The target is gamma-glutamylcyclotransferase from Spirulina.

Target sequence: MVDLFVYGTLKPGEMNYAAYCGDRPHSFEPAWVWGQLFHLPRQGYPALTPGQEKVEGILFHFDDPEVLAAIDPLETYEEGRSPLLNEYERQRQEIFSPAGTTLGEAWIYIMALSRVMAHGGIWIPSGRWSGIDHPPKGLTGAGLA

Starting binder: SREERRRALEELVIAWAEVAITDSHKLHKKIKAGDYAQARTVARLIRDTLEDIIRTIEALEAL

This is the structural model for those sequences.
């Protein structure tokens, strides 16, 4: 079992869901995490930094223990590789139901604030990212948590 | 102060350099996969990042 929280293009109904999540046995539920959410206007996808704001997303429950091996390359992440080659880092973090009750810990892909700022990140005060509100600018399938 | 400003600009250049490194890695992968349209998009992002770096270095030289 692998629990993964997503907040961007991997969410059901977003552009990468079908290819990376939809073809595997899974369930999902709405959830949120503490952080701060940005849109990366040059890249066309979001990033989450550490912070104290509510960031909404989806908690996936995957049966396949190898799912992260498929998703890590999409996020330009590899465990044990120099951080200079990783766009996102993967960590465990506490996840909450919409009611604010803990759902335990799950994997999440985060980006350092300095990298978000270098991307010209635009803060999303609502804590909700949607591809409809942020149409893609040419990059697909890269750095897309 | 001038030292605080210098440090902030240096940190910004370093962060942009790190973005250029990961984008170069993406470019390498797109070329190997034959995805030339995406490779071109990534190359343009690298170019734009380098232009930002140059402008910021010019600001550092002016301190």
């Amino acid at each position: 079992m692998v629990d993964l929280f997503v907040y961007g293009t991997l969410k059901p109904g977003e552009m990468n869901y079908a290819a990376y999540c939809g073809d595997r046995p899974h369930s999902f539920e709405p959830a949120w995490v503490w952080g701060q959410l940005f849109h990366l206007p040059r890249q066309g996808y979001p990033a989450l930094t550490p912070g104290q704001e509510k960031v909404e997303g989806i908690l996936f429950h995957f049966d396949d223990p190898e799912v992260l091996a498929a998703i890590d390359p999409l996020e330009t992440y590899e465990e044990g590789r120099s951080p200079l080659l990783n766009e996102y880092e993967r960590q465990r973090q506490e996840i909450f139901s919409p009611a604010g009750t803990t759902l335990g810990e799950a994997w999440i892909y985060i980006m350092a604030l300095s990298r978000v700022m270098a991307h010209g990140g635009i803060w999303i005060p609502s804590g909700r990212w949607s591809g409809i509100d942020h149409p893609p600018k040419g990059l697909t399938g890269a750095g897309l948590a | 102060s001038r030292e605080e400003r210098r440090r902030a600009l240096e940190e910004l250049v370093i962060a942009w350099a790190e973005v250029a490194i990961t984008d170069s890695h993406k470019l390498h992968k797109k070329i190997k996969a034959g995805d030339y349209a995406q490779a071109r998009t990534v190359a343009r992002l690298i170019r734009d990042t380098l232009e930002d770096i140059i402008r910021t270095i010019e600001a550092l030289e002016a301190l």

Every structure and binding outcome here is computed, and none has been measured.

## Mutant 1

Problem: Is the binder with Asp23→Ile and Leu45→Phe predicted to bind more strongly than the incumbent, the best design so far?

Solution: No, it appears weaker, and the starting design stays. In the binder's first helix, Asp23 sits near the target's like-charged Glu87; in its second, Leu45 rests against target Arg42 and Leu139. Removing repulsion sounds helpful, but the mutant cannot be placed reliably, leaving the cause unknown.

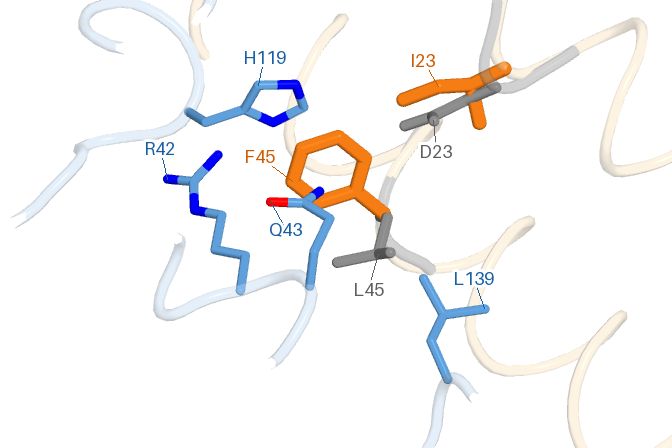
Leu45→Phe and Asp23→Ile on the incumbent's pose, with old side chains gray, new ones orange and target Arg42, Gln43, His119 and Leu139 blue. The close-ups each come from a single predicted structure, whose polar contacts are dashed; the text goes by what most predictions agree on, which may be fewer bonds.

## Mutant 2

Problem: How should Asp23→Asn with His25→Val rank against the incumbent?

Solution: Below it in predicted binding, so both are dropped. His25 hydrogen-bonds to target Arg81 and lies against Leu85. Valine may be too short for that site, though the docking is uncertain and neither mutation is isolated.

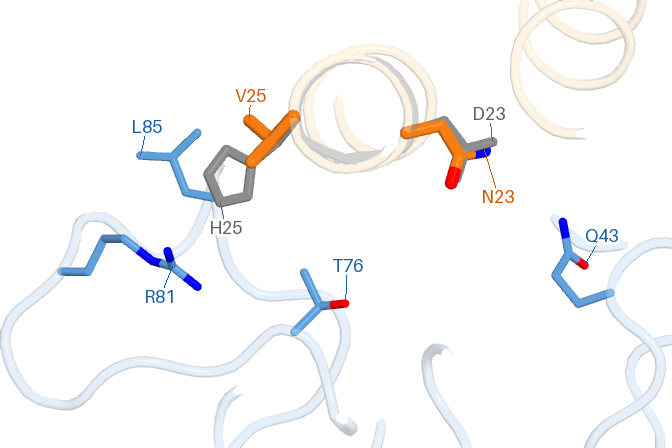
His25→Val and Asp23→Asn on the incumbent's pose, near target Arg81 and Leu85.

## Mutant 3

Problem: Would you expect Ala15→Met with Glu18→Gln to help engage the target?

Solution: No, the pair should hinder engagement and is discarded. Ala15 meets target Ser114, while Glu18 rests on target Leu84 and hydrogen-bonds through its backbone to Arg115. Added bulk or lost charge could matter, but no dependable pose shows which.

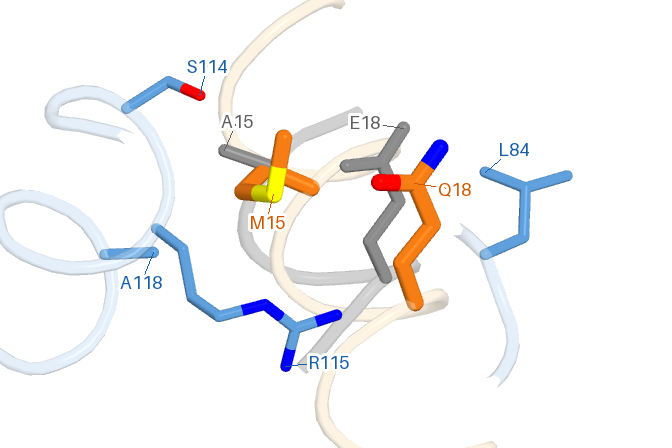
Glu18→Gln and Ala15→Met beside target Leu84, Ser114 and Arg115.

## Mutant 4

Problem: Rate Glu18→Lys with Asp52→Glu: helps, hurts or neutral?

Solution: Hurts, by prediction, so the incumbent stands. Lysine puts positive charge near target Arg115, and glutamate lengthens the side chain that forms a salt bridge with target Arg42. Either could interfere; the new contacts are unresolved.

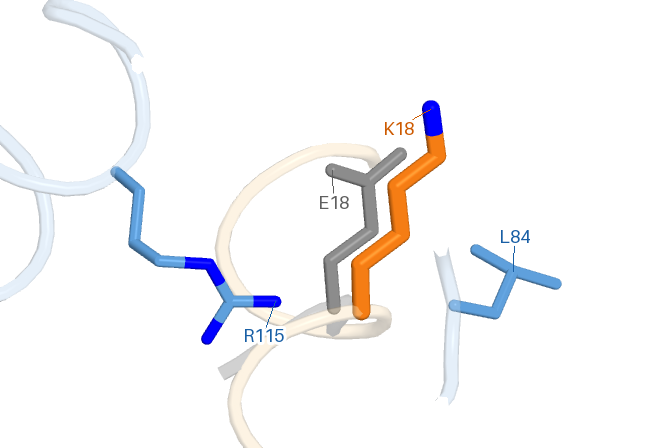
Glu18→Lys on the incumbent's pose, beside target Leu84 and Arg115.

## Mutant 5

Problem: Is the Val19→Ala, Lys29→Arg, Asp48→Thr mutant predicted to bind more strongly?

Solution: No, it appears weaker and is set aside. Val19 nestles against target Arg115 and His119, whereas Lys29 and Asp48 only graze target Pro73 and Arg42, respectively. Losing valine's nonpolar surface is a plausible cost, unconfirmed without a reliable pose.

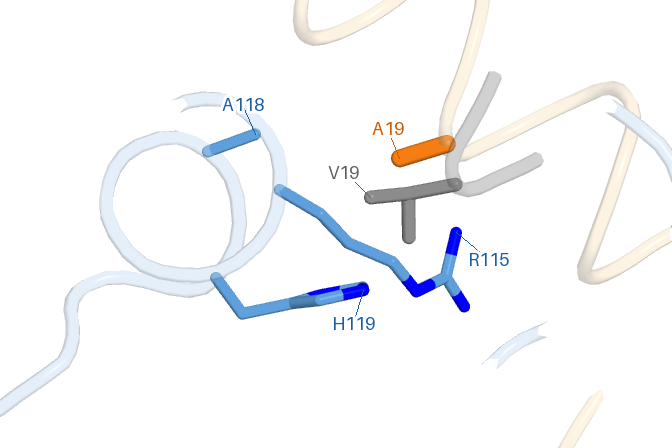
Val19→Ala facing target Arg115, Ala118 and His119.

## Mutant 6

Problem: Where should Glu18→Tyr, Thr22→Glu and Gln38→Asn together rank?

Solution: Below the incumbent in predicted binding; none is kept. Thr22 fits against target Leu85, Asn86 and Arg115, hydrogen-bonding to the last, and Gln38 bonds to the backbone of target Gly138 and Thr140. Glutamate at 22 might repel target Glu87, and tyrosine adds bulk by Leu84, but the mutant's placement is unclear.

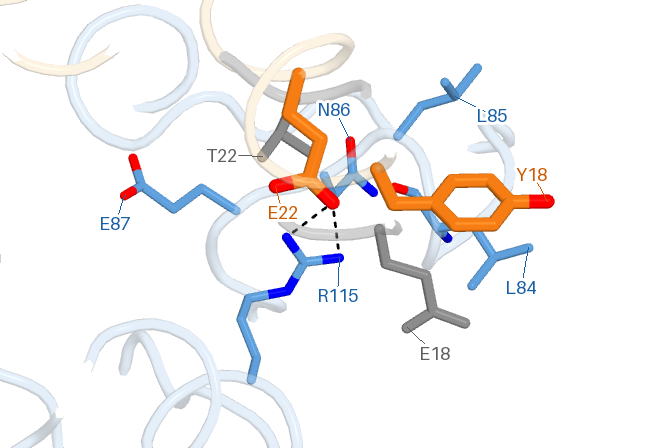
Thr22→Glu and Glu18→Tyr near target Leu84, Glu87 and Arg115.

## Mutant 7

Problem: Would you expect Lys30→Arg, Gln38→Thr and Asp52→Gly to help?

Solution: No, they should hinder engagement and are dropped. Lys30 only brushes target Thr140, and threonine shortens the reach of position 38. Glycine cannot pair with target Arg42 and tends to loosen helices, making it a suspect, although no trustworthy pose emerges.

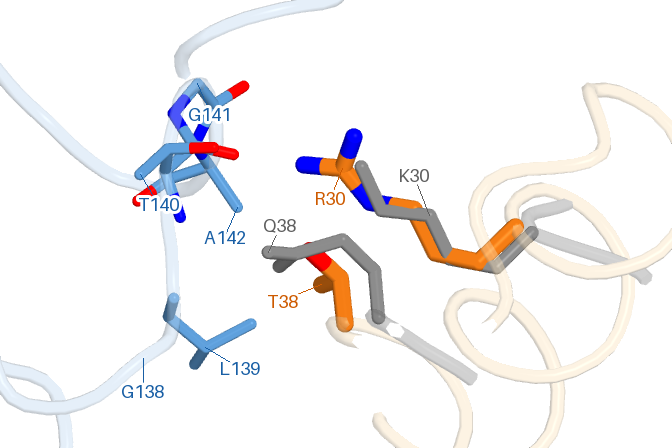
Gln38→Thr and Lys30→Arg on the incumbent's pose, along target Gly138 to Ala142.

## Mutant 8

Problem: Does Ile21→Val with His25→Met help, hurt or make no difference?

Solution: It helps predicted binding, and this mutant becomes the incumbent. Val21 only skims target Leu84 and Leu85, where isoleucine sat firmly against Leu84. Met25 gives up the hydrogen bond to target Arg81 but keeps contact with Leu85, a suitable nonpolar partner. Binder Lys29 gains a hydrogen bond to the backbone of target Pro73.

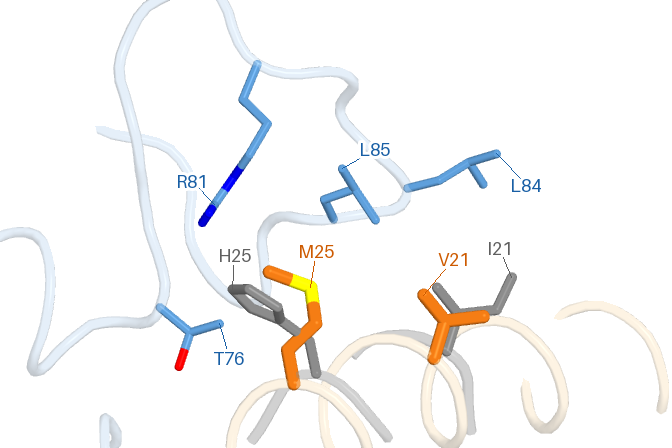
His25→Met and Ile21→Val beside target Arg81, Leu84 and Leu85.

## Mutant 9

Problem: Is Met25→His with Lys26→Arg predicted to strengthen binding?

Solution: No, binding appears weaker, so Met25 and Lys26 stay. Lys26 hydrogen-bonds to target Tyr45 and forms a salt bridge with Glu87. Arginine's broader tip may fit poorly there, but the pose is uncertain and histidine also replaces methionine against target Leu85.

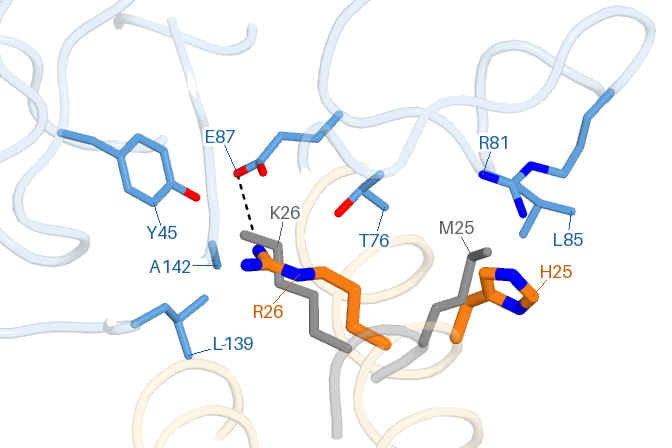
Lys26→Arg and Met25→His near target Tyr45, Arg81, Leu85 and Glu87.

## Mutant 10

Problem: How should Lys29→Asn with Gln38→Thr rank?

Solution: About level in predicted binding, so the incumbent remains. The hydrogen bonds from Lys29 and Gln38 to the backbones of target Pro73 and Thr140 give way to faint contacts with Pro73 and Ala142. Both bonds therefore seem dispensable.

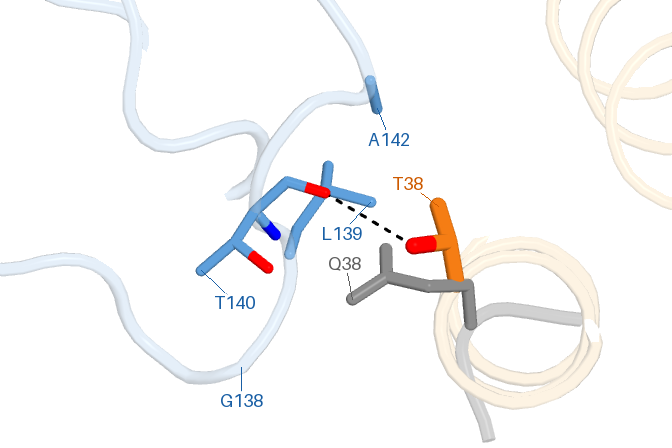
Gln38→Thr near target Thr140 and Ala142.

## Mutant 11

Problem: Would you expect Lys26→Arg, Leu45→Trp and Asp48→Gly to aid engagement?

Solution: No, they should hinder it and are not kept. Lysine's links to target Tyr45 and Glu87 are again at stake, along with the contacts of Leu45 and, faintly, Asp48 with target Arg42. No credible pose results. Arg26 recurs in two weaker mutants, which casts suspicion on it.

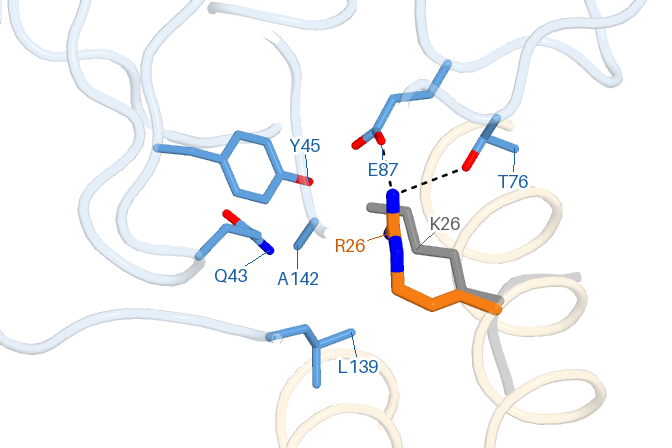
Lys26→Arg near target Tyr45, Thr76 and Glu87.

## Mutant 12

Problem: Rate Lys26→Phe with Asp52→Glu: helps, hurts or neutral?

Solution: Hurts, as modelled, and both are discarded. Phe26 lies against target Leu139 and Ala142, abandoning Tyr45 and Glu87, while Glu52 loses the salt bridge to target Arg42. Binder Thr49 picks up a hydrogen bond to Arg42, but the new contacts apparently cannot replace two charge pairs.

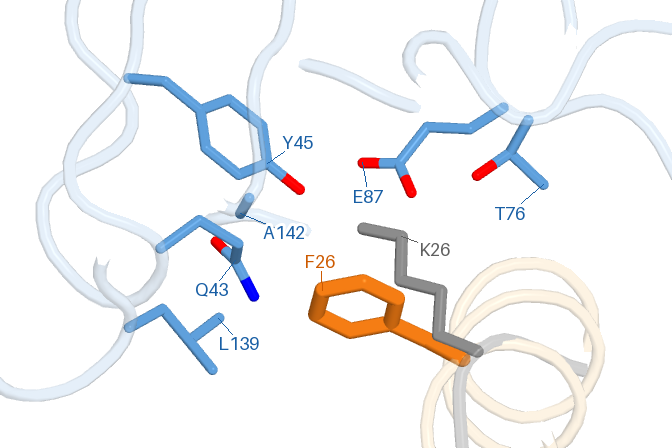
Lys26→Phe among target Tyr45, Glu87, Leu139 and Ala142.

## Mutant 13

Problem: Is Val21→Ile predicted to bind more strongly?

Solution: Yes, it appears stronger and becomes the incumbent. Both residues only skim target Leu84 and Leu85, so the contacts do not explain the gain; isoleucine's extra carbon or greater helix propensity might. Only Met25 now differs from the start, suggesting that it drove mutant 8's gain.

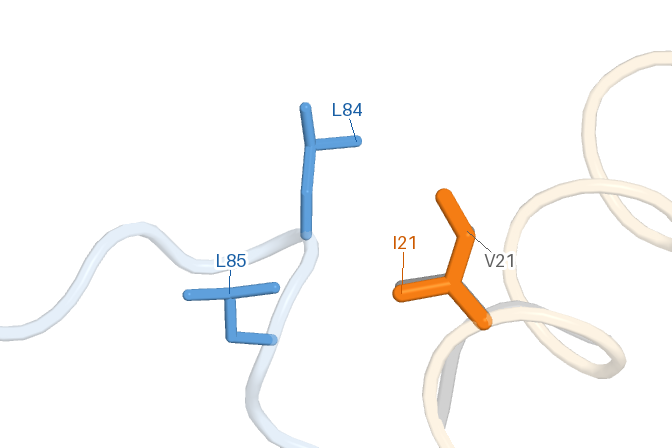
Val21→Ile beside target Leu84 and Leu85.

## Mutant 14

Problem: Where should Trp16→Arg with Lys29→Met rank?

Solution: Far above the incumbent in predicted binding, and both carry forward. Arg16 still rests on target Ala118 but lacks tryptophan's hydrogen bond to its backbone. Met29 loses the bond to target Pro73 and finds no lasting partner. These losses do not account for the gain, and neither mutation can be credited alone.

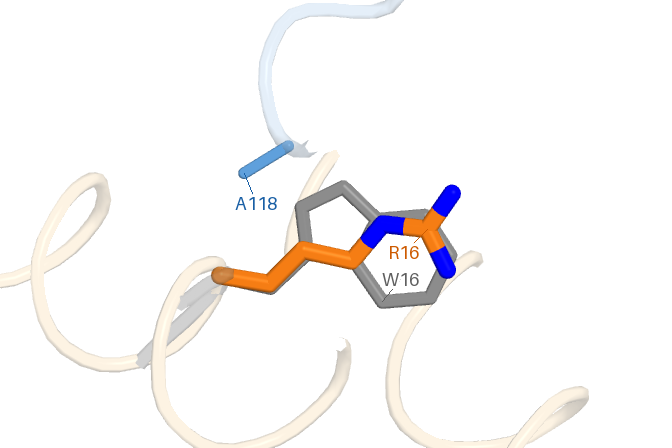
Trp16→Arg beside target Ala118.

## Mutant 15

Problem: Would you expect Thr41→Asp with Leu45→Ile to help?

Solution: No, predicted engagement is about the same, and the incumbent stays. Position 41 trades contact with target Gly138 for a hydrogen bond to Thr140. Ile45 keeps target Arg42 and adds Gln43. This loop-facing surface seems to tolerate modest changes.

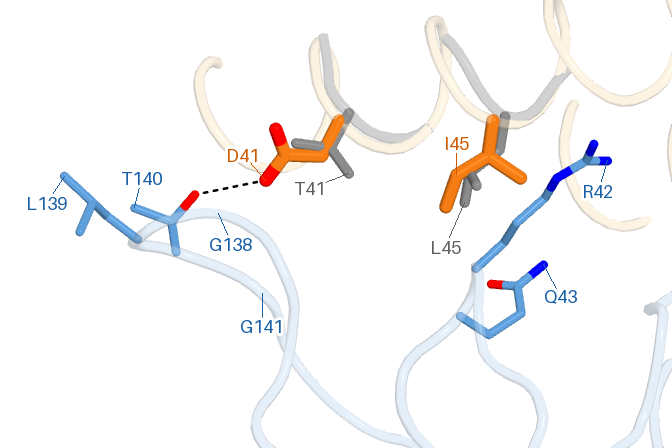
Leu45→Ile and Thr41→Asp near target Arg42, Gln43, Gly138 and Thr140.

## Mutant 16

Problem: Do Ile21→Leu, Asp23→Met and Lys30→Ile help, hurt or make no difference?

Solution: They greatly hurt predicted binding and are dropped. Leu21 settles against target Leu85, Met23 forfeits aspartate's hydrogen bond to target Gln43, and Ile30 loses a faint touch on target Thr140. Binder Thr22 gains a bond to target Glu87, but Lys26 loses its salt bridge there and Glu18 its backbone bond to target Arg115. Disruption around Glu87 may be the main cost.

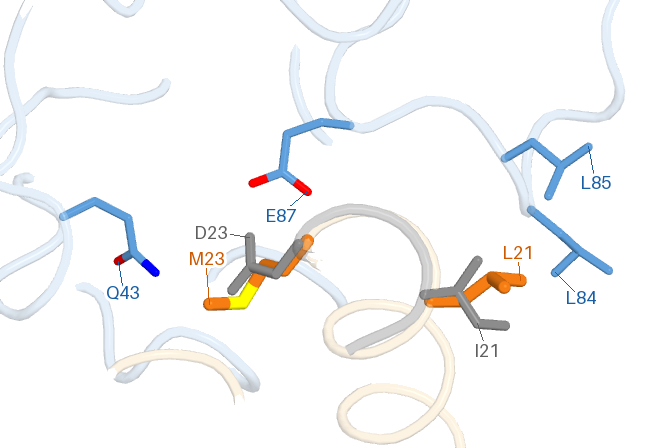
Ile21→Leu and Asp23→Met near target Gln43, Leu85 and Glu87.

## Mutant 17

Problem: Is the Arg16→Gln, Met25→His, Leu45→Trp mutant predicted to bind more strongly?

Solution: Yes, it appears stronger, and all three are kept. Gln16 still rests on target Ala118, and His25 regains the bond to Arg81 while touching Leu85. Trp45 covers target Arg42 and Gln43 and hydrogen-bonds to Arg42's backbone, suiting its broad ring and NH group.

Binder Lys26 gains contact with target Thr76. Thr22 exchanges contact with target Leu85 and Asn86 for a bond to Leu84's backbone, and Glu18 loses its bond to target Arg115. Credit cannot be divided, but His25 and Trp45 previously fared worse alongside Arg26, strengthening the case against that arginine.

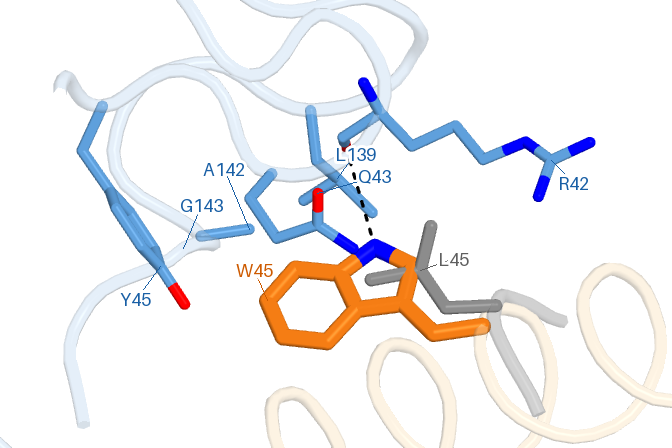
Leu45→Trp near target Arg42, Gln43 and Tyr45.

## What this target wants

Mutant 17 is the best design overall, with a confidently modelled interface and far stronger predicted binding than the start. Its net mutations are Trp16→Gln, Lys29→Met and Leu45→Trp.

Final binder: SREERRRALEELVIAQAEVAITDSHKLHMKIKAGDYAQARTVARWIRDTLEDIIRTIEALEAL

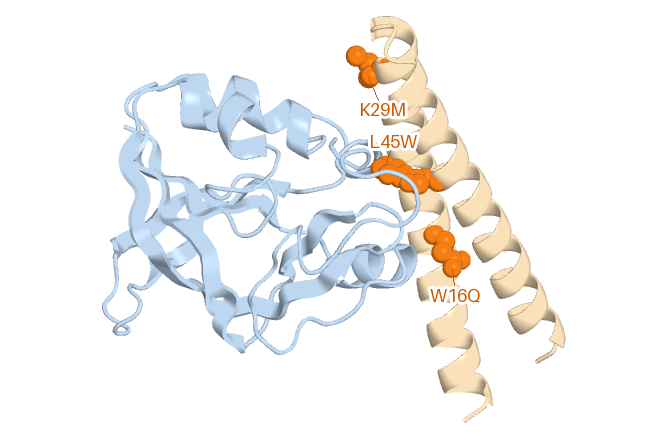
The final complex, with the target pale blue, the binder pale orange and side chains that differ from the start as orange spheres.

The predictions favor two charged anchors: binder Lys26 at target Tyr45 and Glu87, and binder Asp52 at target Arg42. Along the first helix, they favor Ile21 against target Leu84, Val19 against His119, and small, polar Thr22 bonding to Leu84 and Arg115. Position 25 accepts histidine or methionine against target Leu85. On the second helix, Trp45 supplies a large surface for target Arg42 and Gln43.

The largest gain comes with arginine at binder position 16 and methionine at 29, and glutamine also serves at 16. The backbone-directed hydrogen bonds of Trp16, Lys29 and Gln38 appear expendable.

The predictions argue against replacing Lys26 or Asp52, even with the same charge, and against replacing Glu18 or Asp23, despite the latter's closeness to target Glu87. Every mutant altering one of these is predicted to bind more weakly, though each also carries other mutations.